Fitting a nanobody to a TusA family sulfurtransferase

How does a binder grip an exposed strand that mixes greasy side chains with polar and acidic ones? Backbone groups need hydrogen-bond partners, hydrophobic patches need cover, and any charge taken out of water needs compensation. That is the problem posed by our target, a sulfurtransferase TusA family protein from Actinomycetota. All structures and binding changes here are computed by a model, and none is measured.

Target sequence: MCARSQRGDDAVPESQPAADQVLDCTGLQCPLPVIKTAQAIKTLSTGQVLELLATDPGVDPDMRAWTGRTGNDLVDIRKDGDVFHVLIRRVK

Starting nanobody, 124 residues: QVQLQESGGGLVQAGGSLKLSCTASGLVSSLNYMGWFRQIARKKREFVASIRVATGRTNYLDSVKGRFIISRDDAKNTLYLQMNSLKPEDTAVYYCAAKDDLFISDDASRYKYWGQGTQVTVSS

Predicted starting complex, target first:
């Protein structure tokens, strides 16, 4: 089976905001990354950026839904190897 | 509630090697990060290395990258620091530390549990 190409060195946009806190949910399965993110975002001030690291692919649709529902700003979702990097700005 | 106990410190000549151990007991299943810090007299504790318990991902102080290797034995709840190519500036009290939150940090104030420390002295 021919493997799809995997970009292990995807360019990270240099214009992305630096995270104020990095939350490591790698190895955790749905729904834990969303639950832990909801808890962690409360420790940030409005305008601060949380970076969520996760390996469960369900995190992509879950974080899009969660940010839409809660009104927090989904700044970026990218994948580096098997790790999703989700940047969320606390709005409220 | 977690207790940490270091061992393996001592006197070693420059260029030599030493392996530190840290045994964790108590509610060890709650730990998400373990790491090593060091303290040179009257200075703040300096981050040396950390490991994410669930994934094995490691981070290192730049000045020890390539010389020190952090590792963990899950079955023994034991954290290790293999220190190679030791230099006199590595002389310090080395502390094992652990925390139960998921934030990535090299800041000692974010670590909740601490051992008593073990002295490493590197002679020139």

Numbering is sequential along each chain, without an antibody numbering scheme. The target offers a strand from Q21 to D24, a loop carrying T26 and G27, and a helix bearing K36 and A40. Around its D24 gather the binder's Y33 from CDR1 and R52 and R57 from CDR2. In the binder's CDR3, L102 and I104 pair with the strand's backbone, F103 lies between strand and helix, and R110 hydrogen-bonds to target Q21.

Every swap is in the binder. Each variant is built from and compared with the current lead, initially the starting design.

Should R52Y with F103W go into affinity maturation? Prediction: no, the pair seems to undermine binding severely. R52 forms a salt bridge with target D24 and hydrogen-bonds to the backbone of D24 and T26, while F103 rests against target Q21, L23 and A40. Tyrosine removes the charge and tryptophan adds bulk, but the model cannot place this variant reliably, and we cannot divide the blame.

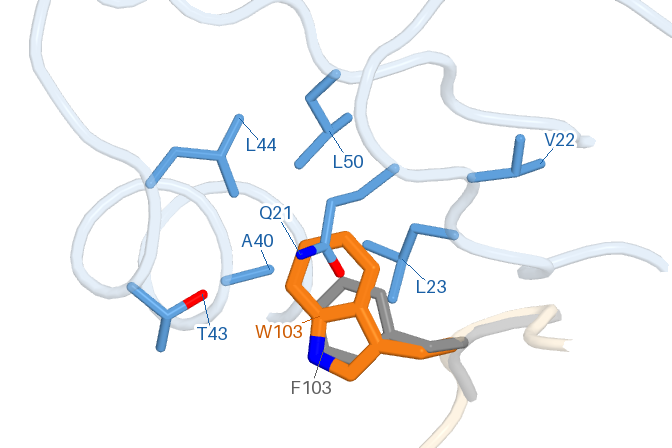
F103W near target Q21, L23 and A40, with the old side chain gray, the new one orange and target residues blue. Dashes in these pictures mark polar contacts in a single prediction; the discussion ignores those that don't recur across predictions.

Does the nanobody bind better with R52K, T55L and F103S? Prediction: no, far worse, and no dependable pose emerges. Lysine keeps the charge but lacks arginine's broad hydrogen-bonding head, serine gives up the aromatic ring, and leucine replaces a threonine that only grazes target T26 and G27. Any of them could contribute.

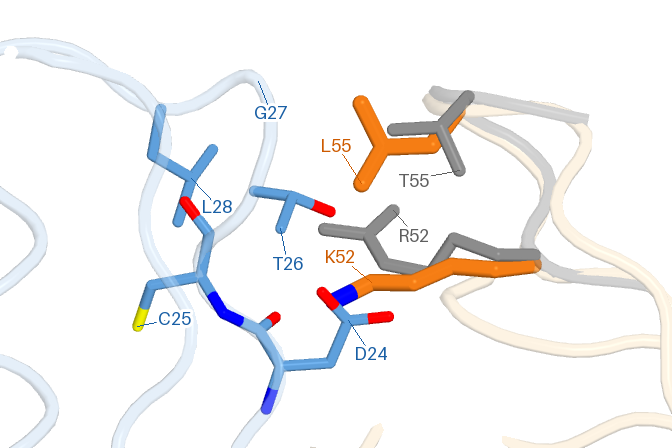
R52K and T55L laid onto the earlier design's pose, beside target D24, T26 and G27.

How does T55I alone change affinity? Prediction: it probably raises it. Like threonine, isoleucine only brushes target T26 and G27, so the contacts do not explain the gain. A more hydrophobic branched side chain may suit the edge of this loop. This variant becomes the current lead.

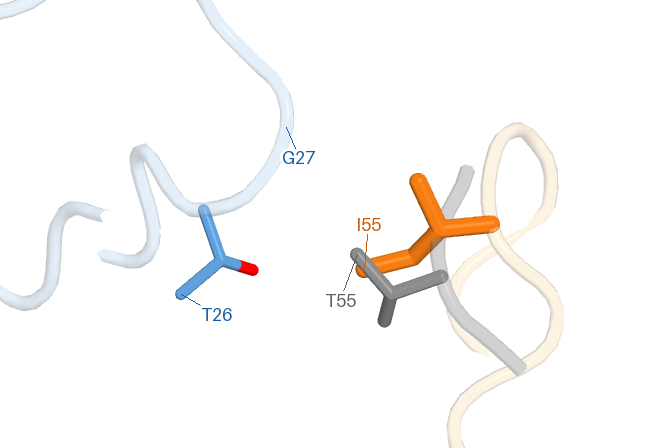
T55I beside target T26 and G27.

What is the verdict on R52G? Prediction: unfavorable, with much weaker binding. Glycine loses the salt bridge to target D24 and the hydrogen bonds to T26. The binder's R57 also lets go of T26, and although I55 settles against T26 and G27, that apparently cannot replace the arginine.

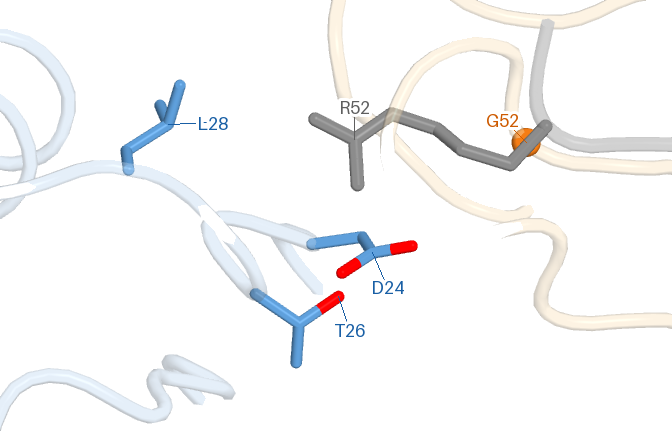
R52G with target D24, T26 and L28.

Should we take L102H forward? Prediction: no, it seems to weaken binding greatly. L102 makes a backbone hydrogen bond with target D24 and leans on K36, whose long side chain is largely hydrocarbon. A polar, rigid ring may fit poorly there, though the variant's placement is too uncertain to show how.

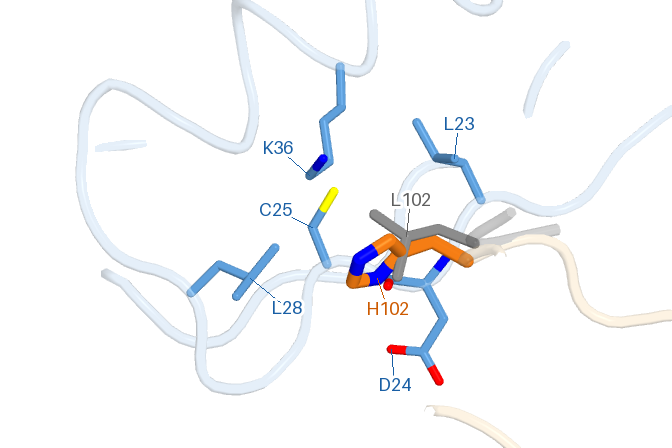
L102H among target L23, D24 and K36.

Does the binder do better with L102I? Prediction: no, far worse, again without a trustworthy pose. Isoleucine is just as greasy as leucine but branches closer to the backbone. We can infer that the space by target D24 and K36 selects for shape as well as hydrophobicity.

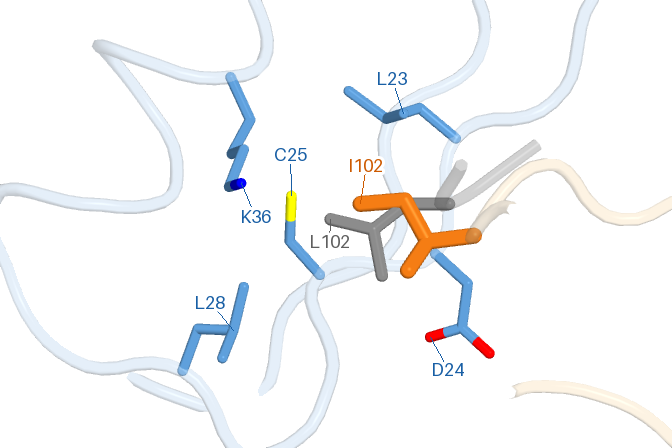
L102I among target L23, D24 and K36.

How does R52Q affect affinity? Prediction: it probably lowers it sharply. Glutamine can donate hydrogen bonds, but it is shorter than arginine and cannot form the salt bridge with target D24. The model settles on no convincing arrangement, suggesting that polarity alone is insufficient.

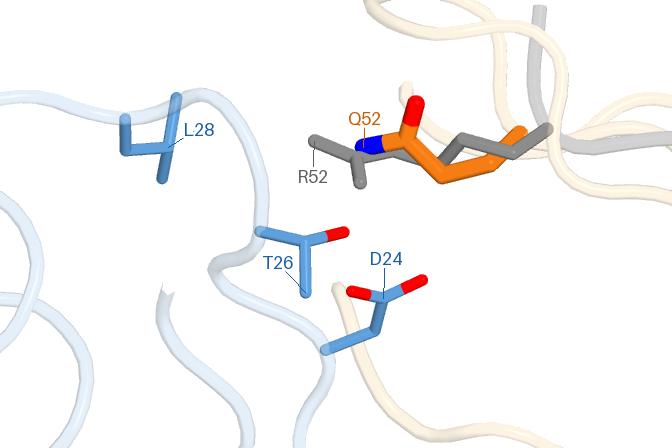
R52Q with target D24, T26 and L28.

What is the verdict on I104L with R110Y? Prediction: unfavorable, with weaker binding. Leucine keeps the backbone bond and side-chain contact with target V22 but loses touch with D24, and tyrosine drops the hydrogen bond to Q21. Elsewhere, the binder's R52 and R57 lose hydrogen bonds to target T26, while R52 gains one to the D24 backbone, I55 meets T26 and L102 meets D24. Neither swap can be singled out from this reshuffling.

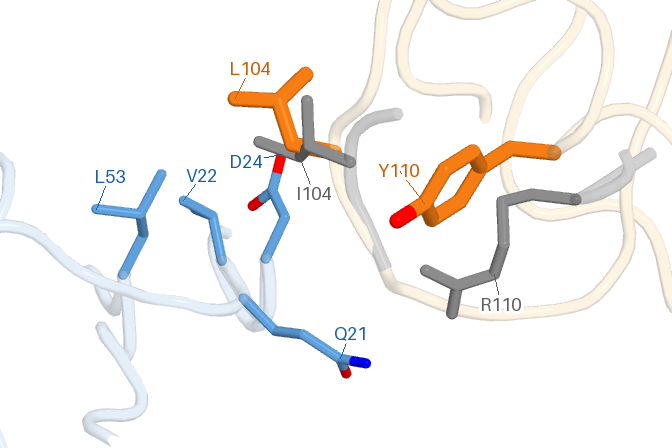
I104L and R110Y near target Q21, V22 and D24.

Does F103D belong in the next round? Prediction: no, it seems to damage binding badly, and the binder has no secure placement. Phenylalanine covers target L23 and A40 and the side of Q21. A short, charged aspartate would leave that mostly nonpolar patch bare, or pay to shed water against it.

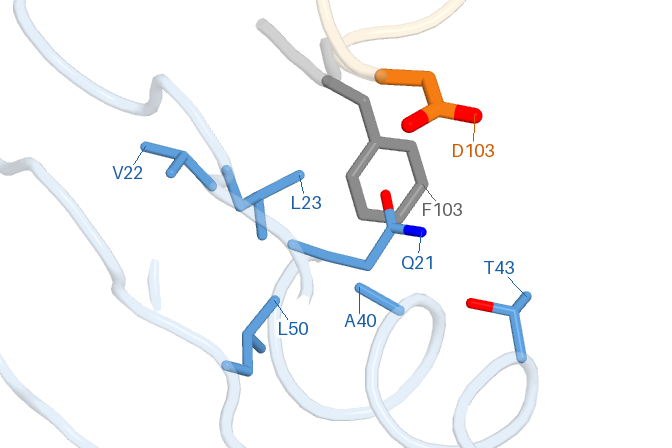
F103D laid onto the earlier design's pose, facing target Q21, L23 and A40.

Is binding better with Y33G, R52G and F103E? Prediction: no, far worse, with no reliable pose. The glycines remove side chains that hold target D24, and glutamate puts charge where a ring covered L23 and A40. R52G alone already causes a large predicted loss, so we learn little about the others.

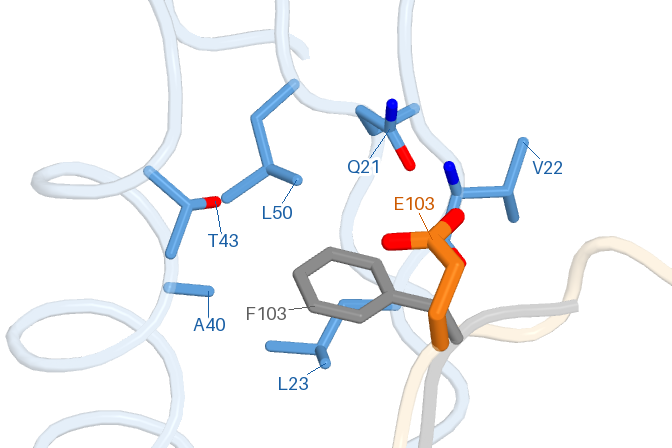
F103E laid onto the earlier design's pose, facing target Q21, L23 and A40.

How do Y33F and D106T change affinity? Prediction: they probably raise it. Phenylalanine stays against target D24 without tyrosine's hydrogen bond, and the binder's R52 gains a bond to the D24 backbone. Position 106 has no lasting target contact before or after. The hydroxyl looks dispensable, but either swap could supply the gain, and both enter the current lead.

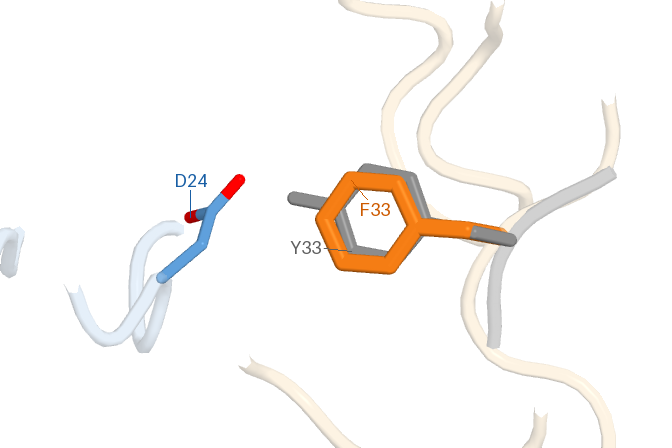
Y33F beside target D24.

What is the verdict on L102N with F103W? Prediction: unfavorable, with much weaker binding. Asparagine keeps leucine's contacts and adds hydrogen bonds to target K36 and the D24 backbone. Tryptophan extends the ring's reach to target V22 and L50, and the binder's I55 meets T26. These added contacts do not explain the loss; burying a polar amide or accommodating a larger ring may cost more than it returns.

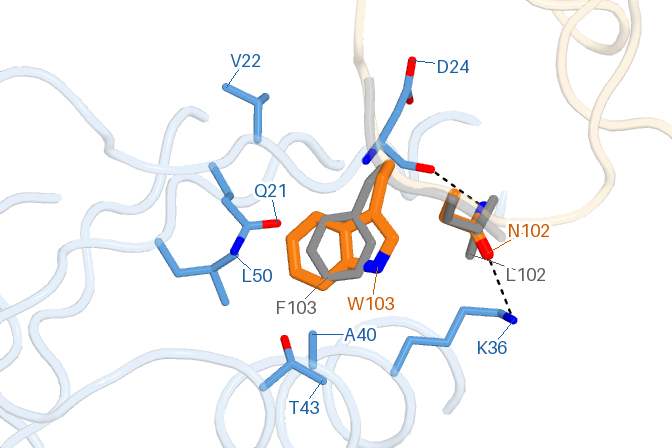
L102N and F103W with target Q21, V22, D24, K36, A40 and L50.

Should I104V, R110K and Y111W go forward? Prediction: yes, together they seem to boost binding. Valine keeps the backbone bond and contact with target V22 but no longer reaches D24. Lysine loses the bond to Q21, position 111 has no steady contact either way, and the binder's I55 comes to rest on target T26.

The I104L and R110Y variant loses the same contacts at those positions with the opposite result, so those losses do not decide the outcome. Valine's branching near the backbone may favor strand pairing, but no swap is isolated. All three join the current lead.

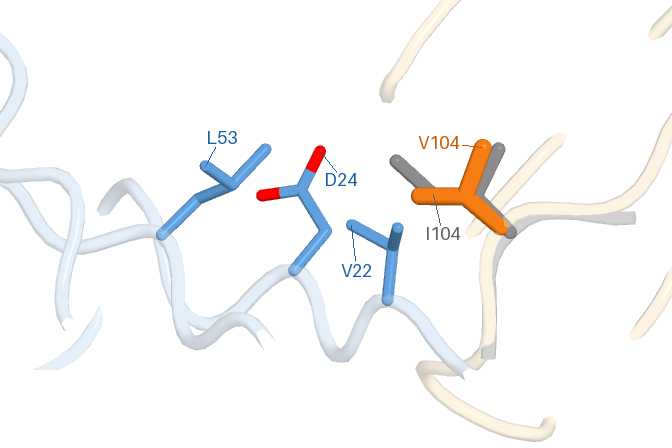
I104V near target V22, D24 and L53.

Does the nanobody bind better with R52S? Prediction: no, far worse. Serine only skims target D24, losing the salt bridge and the hydrogen bonds to D24 and T26, and the binder's L102 loses its side-chain contact with D24 too. Arginine's reach and charge again appear important.

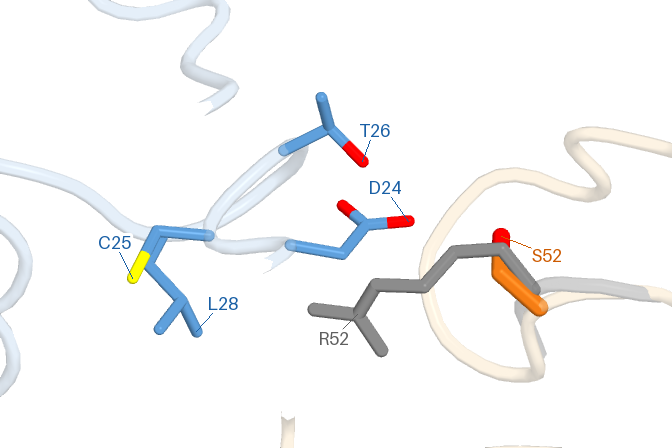
R52S with target D24, C25 and T26.

How do V28I and L31I change affinity? Prediction: they probably leave it about the same. These conservative CDR1 swaps make no sustained contact with the target before or after, which fits the outcome. Neither is kept.

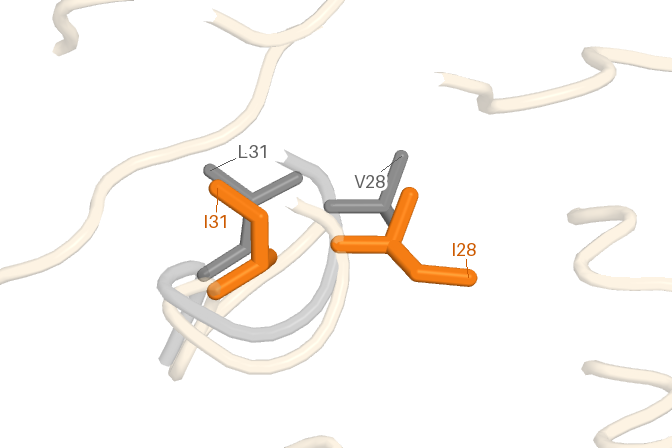
V28I and L31I, with no target residue close enough to be drawn.

What is the verdict on F33Y with L102I? Prediction: unfavorable, with much weaker binding. Tyrosine restores its hydrogen bond to target D24. Isoleucine keeps the backbone bond and the contacts with L23 and K36, but loses leucine's side-chain fit against D24. Since L102I alone also fares badly, it is the likelier cause.

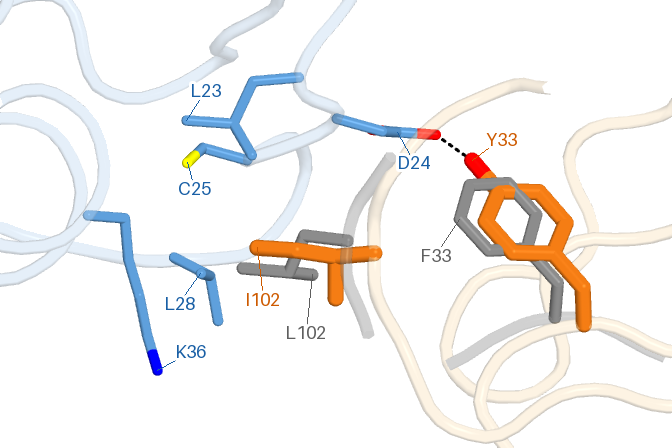
F33Y and L102I near target L23, D24 and K36.

The best design overall carries Y33F, T55I, I104V, D106T, R110K and Y111W. It is predicted to bind far better than the start, with a confidently modelled interface.

Final sequence: QVQLQESGGGLVQAGGSLKLSCTASGLVSSLNFMGWFRQIARKKREFVASIRVAIGRTNYLDSVKGRFIISRDDAKNTLYLQMNSLKPEDTAVYYCAAKDDLFVSTDASKWKYWGQGTQVTVSS

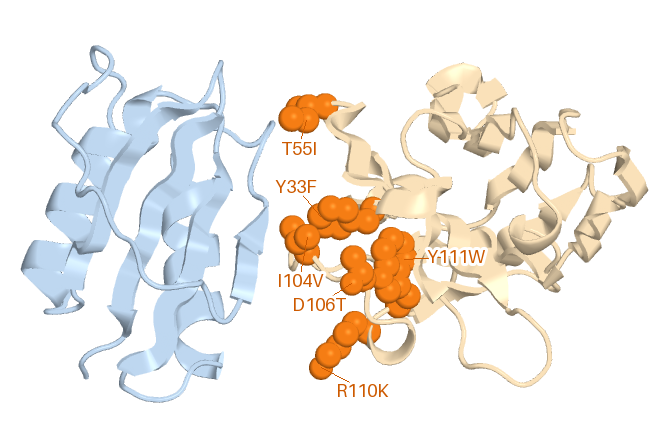
The final complex, with the target pale blue, the binder pale orange and side chains that differ from the start as orange spheres.

So what does this target want? The predictions favor arginine at binder position 52, pairing with target D24 and hydrogen-bonding to T26. They favor CDR3 backbone pairing with the target strand, with leucine at 102 fitted against L23, D24 and K36 and phenylalanine at 103 covering Q21, L23 and A40. Isoleucine at 55 suits the loop by T26. Phenylalanine at 33 beside D24 and valine at 104 against V22 also fit, though their support comes only from combined swaps.

The predictions argue against replacing R52, putting polar or differently branched side chains at 102, and putting charge at 103. Every variant with a smaller or larger residue at 103 also fares poorly, and extra hydrogen bonds alone are no promise of stronger predicted binding.